Engineer: One tryptophan stands out on this target: a broad aromatic face on a helix, within reach of a small helical binder. What are we looking at?

Analyst: The target is an integrating conjugative element protein from Pasteurellaceae, possibly a single domain of it. The binder is a 94-residue minibinder. The structures are computed, and every gain, loss or null result is likewise a computational estimate, not a measurement.

Engineer: Here are the starting sequences.

Target: MFSPLAQAQPNIIVYTTKMYPIQNSQLASQIYYLDQVENFEESISRNLSKSPEIAEQEMRAFFNSADWKAQEQQLKDAYQGVISGWQNGIKKVPAVFFDNPQSSPSVIYGTTDVQKALDEWHKWVKQQGESK

Starting binder, the first template: MSKRDALREIKEIIKSQGRLDWESIMRAIAKARVPKDEAAEVMAFMHGIERLSGIDPDPGLLTRLYDDNKPSPPPFDEEQVRIMIAALEAELSR

The predicted pose of the binder on its target:
């Protein structure tokens, strides 16, 4: 017996913003809207006490507040995309990143149609296997 | 803990340079070998410090992926530095 499904489906990661709507998004393993961090732009008063002890208490109250706790996970999720893009060498958006154990990772820029990007990736992979 | 090492580096950057870009944060995270989940905690915490300091989040995070030549953000004023250092020291004292 051999692995008859030798080619695993690629891990597809999309990096985009609200300005670049996704088509065929069900094909992506992960979708990051990098402008999500802008949803958390609410400013906070800078009127911390000049007393170091009281200012520390004010900071602890902020980070323990229900408002912060409610938004903290969403903010962490928003930064996952920024971290992922940095780790994967993404240089611009929109981008469709392909991670496949049988080939080098690759990226297709300038489209958010995941089917179009997948078709282009398959052609590229086929050419690598056929050509010298 | 590797997260704490990244926070110490970030604190020293703010103290010595009076400014911080998110690429410096990412370099501190990478240098300290912070795992991805903890890296998101560092980024979220720094975002919270910025909100507390009255710094509006800069689209510069987004534009790193659009334009590698984006200029660094302007330096912090003295009040912003005081607040950011105090928050970092409080977290590192736990």

The tryptophan is the target's Trp86. What surrounds it?

Analyst: In the starting model, binder Met26 and Ala30 on helix 2 pack on it. Helix 3 runs along the target's Lys76, Tyr79 and Ile83, then reaches a greasy patch of Ile44, Met59, Phe62 and Phe63. Helices 4 and 5 touch the edges.

Engineer: The first mutant carries Pro57 to Lys in a loop, plus Leu62 to Tyr, Leu65 to Tyr and Tyr66 to Ile on helix 4.

Analyst: Predicted binding is unchanged, so the template stays. Pro57 packs on the target's Glu41, while Lys57 lies against its Glu38 and Glu42, a plausible match of charge. Tyr62 swaps the target's Thr17, Leu34 and Asp35 for Glu38. Tyr65 gains Leu34, Ile90 and Lys92, but Ile66 only grazes Val93. Elsewhere, binder Glu41 loses its salt bridge with the target's Lys76.

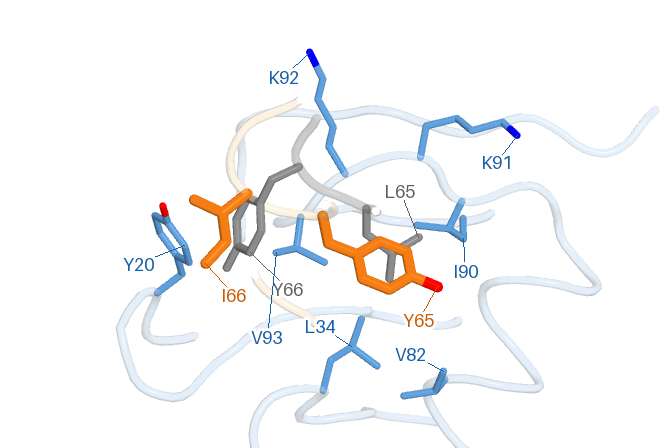
Leu65 to Tyr and Tyr66 to Ile near the target's Tyr20, Leu34, Val82, Ile90, Lys91, Lys92 and Val93; old side chains are gray, new ones orange, target residues blue. Only one of the repeated predictions is pictured each time, with dashes for its possible hydrogen bonds; the text goes by what most predictions agree on, which may be fewer bonds.

Engineer: On the same template: Phe45 to Tyr on helix 3, Asp56 to Ala and Pro59 to Lys in the loop, and Leu62 to Lys.

Analyst: This one is predicted to leave binding level, and it isn't carried forward. Tyr45 still packs on the target's Phe63, probably because it stays aromatic. Lys62 trades Leu34 and Asp35 for Glu38, an opposite charge. Asp56 and Pro59 only brush the target beforehand, and their replacements hold nothing steady.

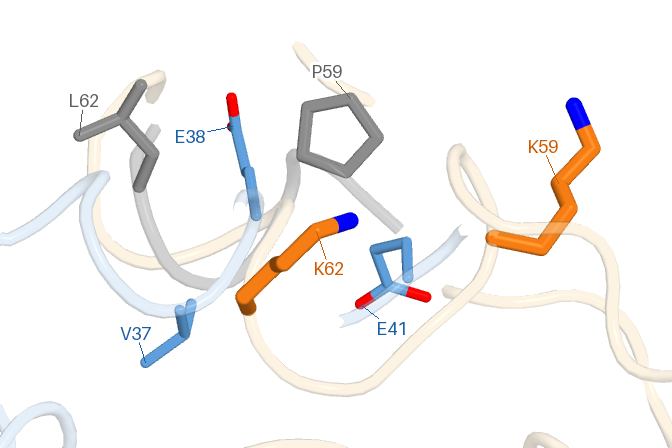
Leu62 to Lys and Pro59 to Lys near the target's Val37, Glu38 and Glu41, with the old binder laid onto the new pose.

Engineer: Met26 to Leu on helix 2, His47 to Ala and Arg51 to Ile on helix 3, and Arg64 to Ile on helix 4?

Analyst: No change in predicted binding, and the template holds. Leu26 keeps the target's Ile83 and Trp86. Ala47 gives up hydrogen bonds to Tyr79 and the backbone of Phe40. Ile51 drops Arg51's hydrogen bonds to Gln71 and the Glu42 backbone, but packs on Ile44 and Phe62. Position 64 has no steady contact either way. The contacts don't show why losing so many polar links costs nothing.

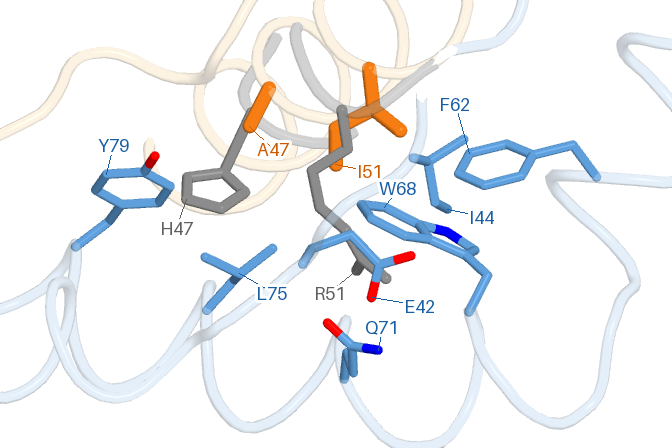
Arg51 to Ile and His47 to Ala near the target's Glu42, Ile44, Phe62, Trp68, Gln71, Leu75 and Tyr79.

Engineer: Then Ala39 to Asn on helix 3, Pro57 to Asn and Leu62 to His.

Analyst: Predicted binding is again flat, so the starting design remains the template. Asn39 packs on the target's Ile83, which Ala39 merely grazes. Asn57 loses Pro57's contact with the target's Glu41. His62 shifts from Thr17, Leu34 and Asp35 to Glu38. Small gains and losses may simply offset each other.

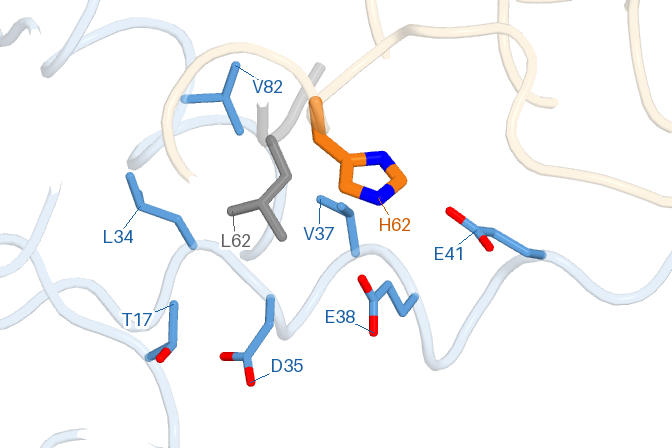
Leu62 to His near the target's Thr17, Leu34, Asp35, Val37, Glu38, Glu41 and Val82.

Engineer: Lys36 to Asp and Ile49 to Pro on helix 3, with Gln80 to Met and Ala87 to Gly on helix 5.

Analyst: This mutant is predicted to diminish binding severely, and it is dropped. Beforehand, Ile49 packs on the target's Phe63 and Ala87 on Met59; Lys36 lies loosely near Tyr32 and Gln87, and Gln80 has no steady contact. Afterwards the model can't place the binder reliably, so no new contacts can be read. Proline inside a helix is a likely culprit, since it disrupts helical structure, but the edits aren't separated.

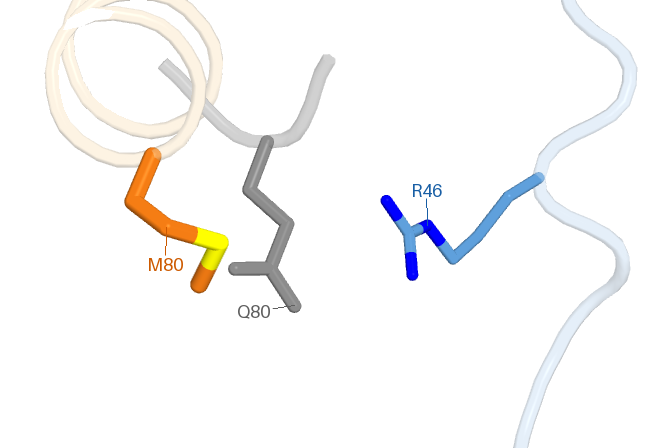
Gln80 to Met near the target's Arg46, with the variant laid onto the earlier design's pose.

Engineer: Three edits on helix 3: Lys36 to Arg, Asp37 to Glu and Arg51 to Lys.

Analyst: Predicted binding is improved, and this mutant becomes the template. Arg36 hydrogen-bonds to the target's Tyr32 and Gln87 and packs on Ile83 and Ser84, where Lys36 makes only loose contact. Lys51 gives up Arg51's hydrogen bonds but forms a salt bridge with Glu42, a sensible pairing of charges. Glu37 barely meets Lys76. Which edit matters most isn't resolved.

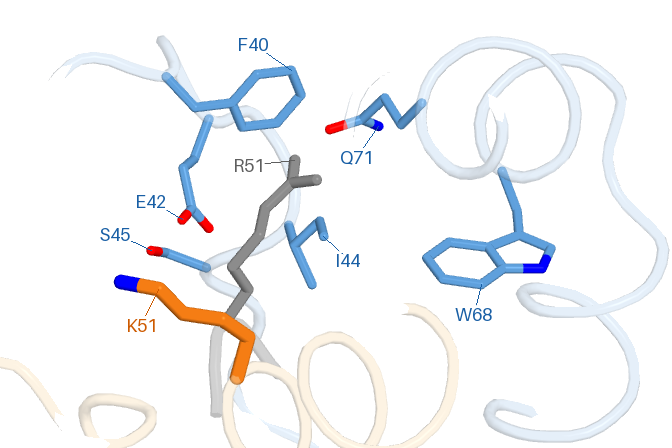
Arg51 to Lys near the target's Phe40, Glu42, Ile44, Ser45, Trp68 and Gln71.

Engineer: On that new template: Leu62 to Phe and Tyr66 to Phe on helix 4, and Ala90 to Leu on helix 5.

Analyst: Binding is predicted to stay where it is, and so does the template. Phe62 leaves the target's Leu34, Asp35 and Glu38 for Val37, Tyr79 and Val82. Phe66 keeps Leu34 and Lys91 and adds Trp86 and Ile90. Leu90 packs on Glu56, Met59 and Arg60, where Ala90 only brushes Arg60. Against this, His47 loses its contact with Glu42, so the added packing may be offset.

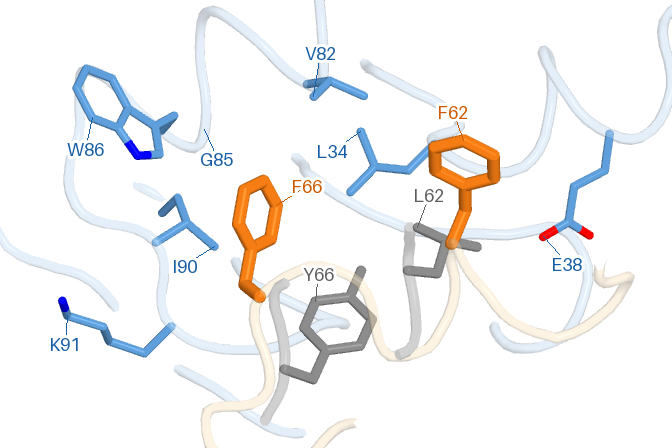
Tyr66 to Phe and Leu62 to Phe near the target's Leu34, Glu38, Val82, Gly85, Trp86, Ile90 and Lys91.

Engineer: Glu41 to Phe, Phe45 to Gln and Leu52 to Gln, all on helix 3.

Analyst: Predicted binding is reduced, and the mutant is set aside. Phe41 loses Glu41's salt bridge with the target's Lys76. Gln45 only skims Phe63, which Phe45 packs against. Gln52 keeps Phe62 but loses Ile44, Leu48 and Phe63. Polar side chains probably suit this greasy patch poorly, though the three edits can't be told apart.

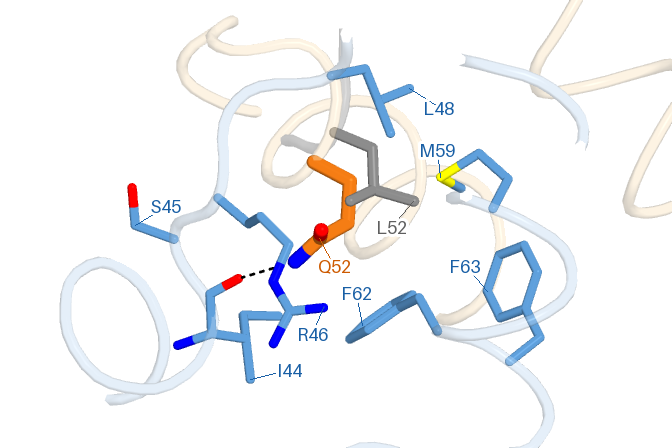
Leu52 to Gln near the target's Ile44, Ser45, Arg46, Leu48, Met59, Phe62 and Phe63.

Engineer: Leu62 to Lys, Ala86 to Lys on helix 5, and Arg94 to Phe at the chain's end?

Analyst: Neither better nor worse in predicted binding; the template is kept. Lys62 holds only the target's Glu38. Lys86 gains a salt bridge with Glu56, and Phe94 removes a like charge near Lys69 without finding a steady contact. Lys51's salt bridge with Glu42 disappears, so one ion pair may be replacing another.

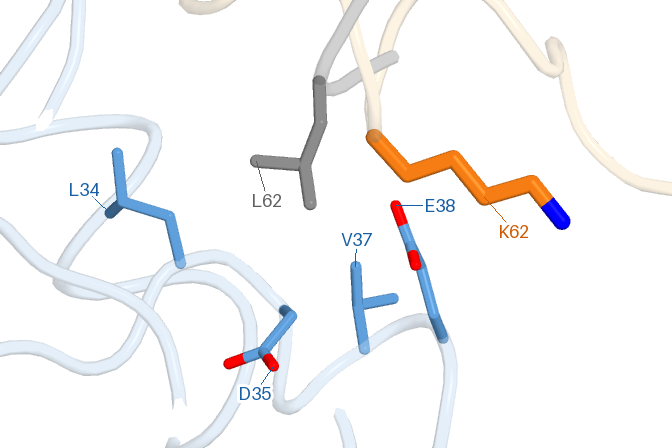
Leu62 to Lys near the target's Leu34, Asp35, Val37 and Glu38.

Engineer: Ala40 to Gln, Phe45 to Met and Leu52 to Ile, again on helix 3.

Analyst: Predicted binding is unchanged and nothing is carried forward. Gln40 keeps the target's Lys76 and adds Gln80 and Ile83. Met45 packs on Phe63 and Trp68. Ile52 loses Ile44 but stays against Leu48, Phe62 and Phe63 and gains Met59. Both core replacements remain large and nonpolar, which plausibly explains the tolerance.

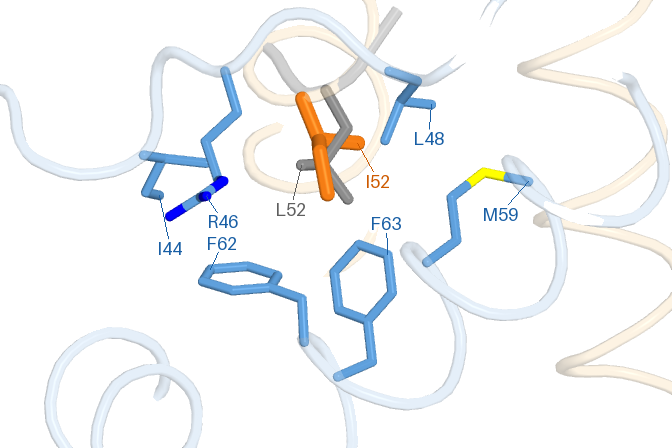
Leu52 to Ile near the target's Ile44, Arg46, Leu48, Met59, Phe62 and Phe63.

Engineer: Met26 to Phe, Leu62 to Met and Ala90 to Leu.

Analyst: The prediction is a draw, and the template stands. Phe26 keeps the target's Ile83 and Trp86 and adds Val82. Met62 moves to Val37, Tyr79 and Val82, and Leu90 packs on Met59 and Arg60. But His47 and Lys51 both lose Glu42, so polar losses may cancel greasy gains.

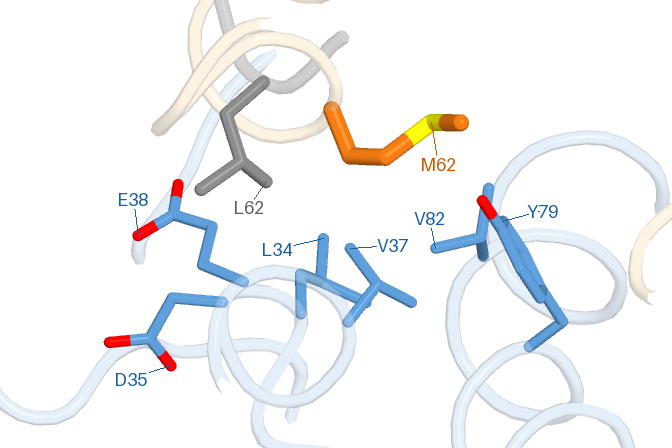
Leu62 to Met near the target's Leu34, Asp35, Val37, Glu38, Tyr79 and Val82.

Engineer: Arg36 to Glu, Ala40 to Met, Ile49 to Val and Ala90 to Gln.

Analyst: No shift in predicted binding, so the template is retained. Glu36 gives up the target's Tyr32 and Gln87 for a hydrogen bond to Gln80. Met40 extends from Lys76 to Gln80 and Ile83. Val49 still packs on Phe63, and Gln90 on Arg60. Met40's extra packing may compensate for losing Arg36, but the combination can't show that.

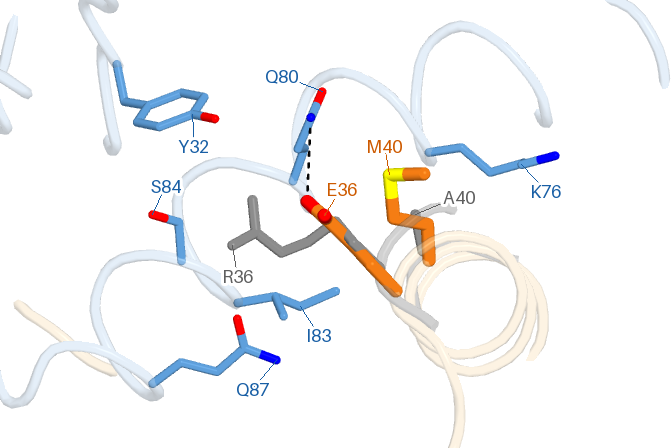
Arg36 to Glu and Ala40 to Met near the target's Tyr32, Lys76, Gln80, Ile83, Ser84 and Gln87.

Engineer: Ala40 to Ile, Leu52 to Val and Leu62 to Ile.

Analyst: This combination is predicted to diminish binding, and the template stays. Ile40 gains the target's Gln80 and Ile83, and Ile62 packs on Leu34 and Val37. Val52, however, loses Ile44, Leu48 and Phe63, keeping Phe62 and adding Met59 and Arg46. Valine's smaller side chain may fill the patch less well, although the other edits could contribute.

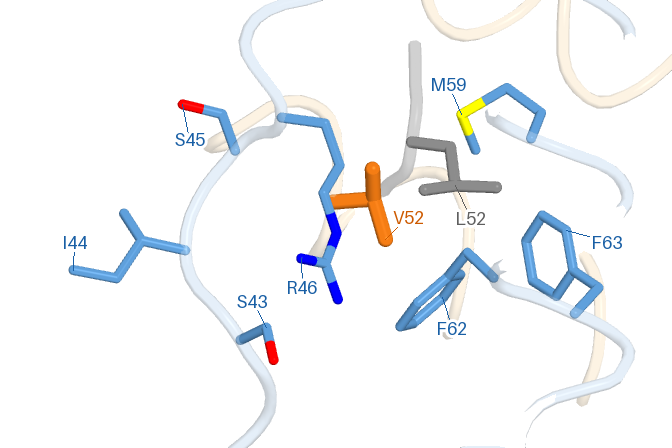
Leu52 to Val near the target's Ser43, Ile44, Ser45, Arg46, Met59, Phe62 and Phe63.

Engineer: Arg82 to Lys and Ala90 to Gly on helix 5, and Arg94 to Thr.

Analyst: Predicted binding holds level, with no change of template. Lys82 only grazes the target's Pro52, which Arg82 packs against. Gly90 lightly meets Glu56 and Arg60. Thr94 removes the like charge near Lys69 and touches Arg60. These are weak, peripheral contacts, which likely explains the small effect.

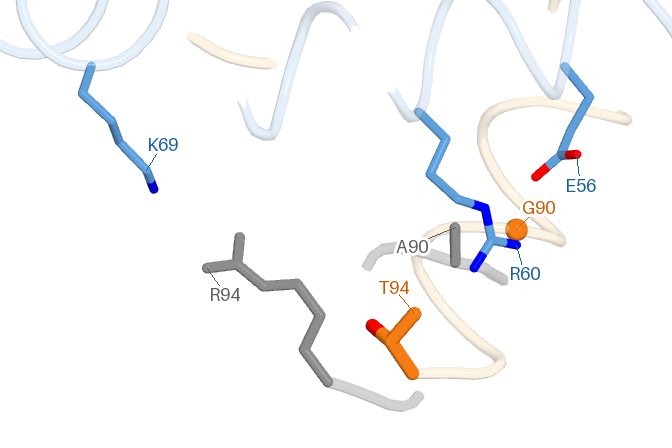
Ala90 to Gly and Arg94 to Thr near the target's Glu56, Arg60 and Lys69.

Engineer: Met26 to Phe, Leu62 to Glu and Tyr66 to Phe.

Analyst: It comes out even with the template in predicted binding, and the template remains. Phe26 packs on the target's Val82 and Trp86 but loses Ile83. Glu62 sits near Glu38, a like charge that should be unfavorable. Phe66 trades Leu34 and Val93 for Trp86 and Ile90. Its aromatic packing may offset the charge clash.

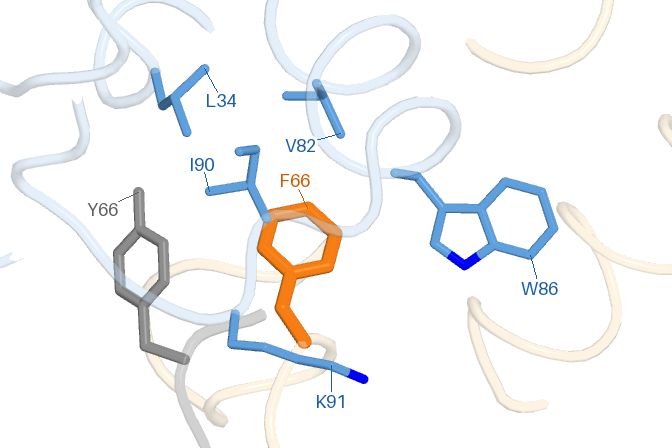
Tyr66 to Phe near the target's Leu34, Val82, Trp86, Ile90 and Lys91, with the old binder laid onto the new pose.

Engineer: Met26 to Ile and Arg27 to Trp on helix 2, Glu41 to Lys, and Tyr66 to His.

Analyst: Predicted binding is reduced, so this goes no further. Ile26 keeps the target's Trp86 but loses Ile83, while Trp27 gains packing on Trp86. Lys41 still lies against Lys76, now with matching charge in place of a salt bridge, a likely penalty. His66 loses Leu34 and Val93 and barely meets Lys91. The shares of blame stay unknown.

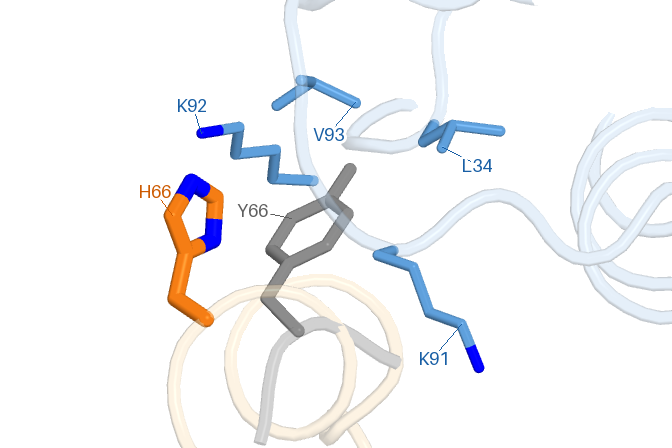
Tyr66 to His near the target's Leu34, Lys91, Lys92 and Val93.

Engineer: Met26 to Leu, Phe45 to Leu, Gly48 to Ala on helix 3, and Asp58 to Met in the loop.

Analyst: The mutant is predicted to boost binding, and it replaces the template. Leu26 keeps the target's Ile83 and Trp86, and Leu45 keeps Phe63. Ala48 packs on Phe63 and Trp68, where Gly48 only grazes them. Met58 packs on Tyr79, where Asp58 has no steady contact. Added nonpolar surface is a reasonable explanation, but no single edit can claim the gain. Arg36 loses its hydrogen bond to Tyr32 along the way.

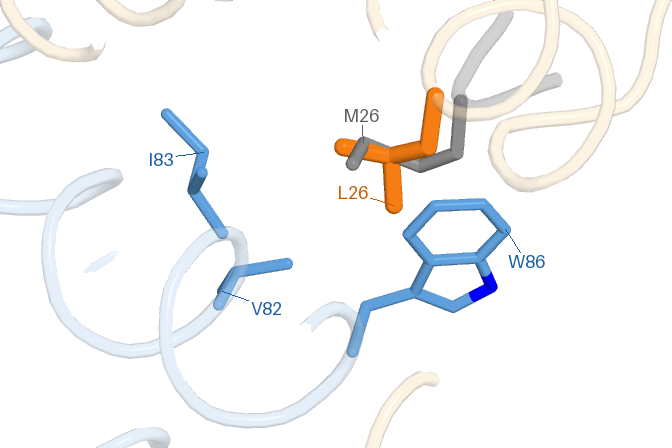
Met26 to Leu near the target's Val82, Ile83 and Trp86.

Engineer: Which design stands as the overall best?

Analyst: That same mutant, which also carries the earlier edits at positions 36, 37 and 51. It is predicted to bind better than the starting design, with a confidently modelled interface.

Best design: MSKRDALREIKEIIKSQGRLDWESILRAIAKARVPREEAAEVMALMHAIEKLSGIDPMPGLLTRLYDDNKPSPPPFDEEQVRIMIAALEAELSR

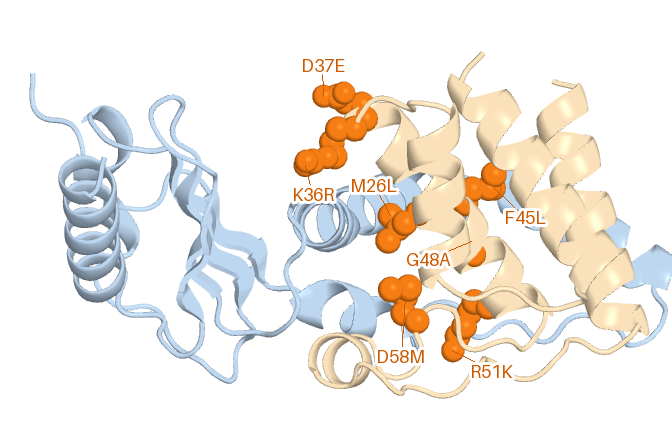
The whole final complex, with the target pale blue, the binder pale orange, and side chains that differ from the start shown as orange spheres.

Engineer: So what does this target want from a binder?

Analyst: The predictions favor a helix 3 that is nonpolar where it meets the target's Ile44, Phe62 and Phe63. Position 52 suits Leu and tolerates Ile; Val and Gln appear only in weaker combinations. Position 45 accepts Phe, Tyr, Met or Leu, while Gln appears in a weaker one. Ala48 and Met58 belong to an improved set, so small and larger nonpolar groups there look worth keeping, without proof for either alone.

Engineer: And the charged positions?

Analyst: Keep Glu41 facing the target's Lys76: both mutants that replace it, with Phe or Lys, are predicted to be weaker, though other edits accompany each. Lys51 suits the acidic Glu41 and Glu42 nearby, yet Ile is tolerated there. Arg36 arrives with an improvement, but Glu in its place leaves a combined mutant level, so it looks helpful rather than essential.

Engineer: Where is there freedom, and what should be avoided?

Analyst: Against the target's Trp86, position 26 accepts Met, Leu or Phe; Ile appears only in a weaker set. Positions 62 and 90 tolerate very different side chains, so they offer little leverage. Avoid proline within helix 3, polar groups against the phenylalanines, and positive charge at position 41 beside Lys76. These are modelled preferences, and whether any of these designs truly binds remains unknown.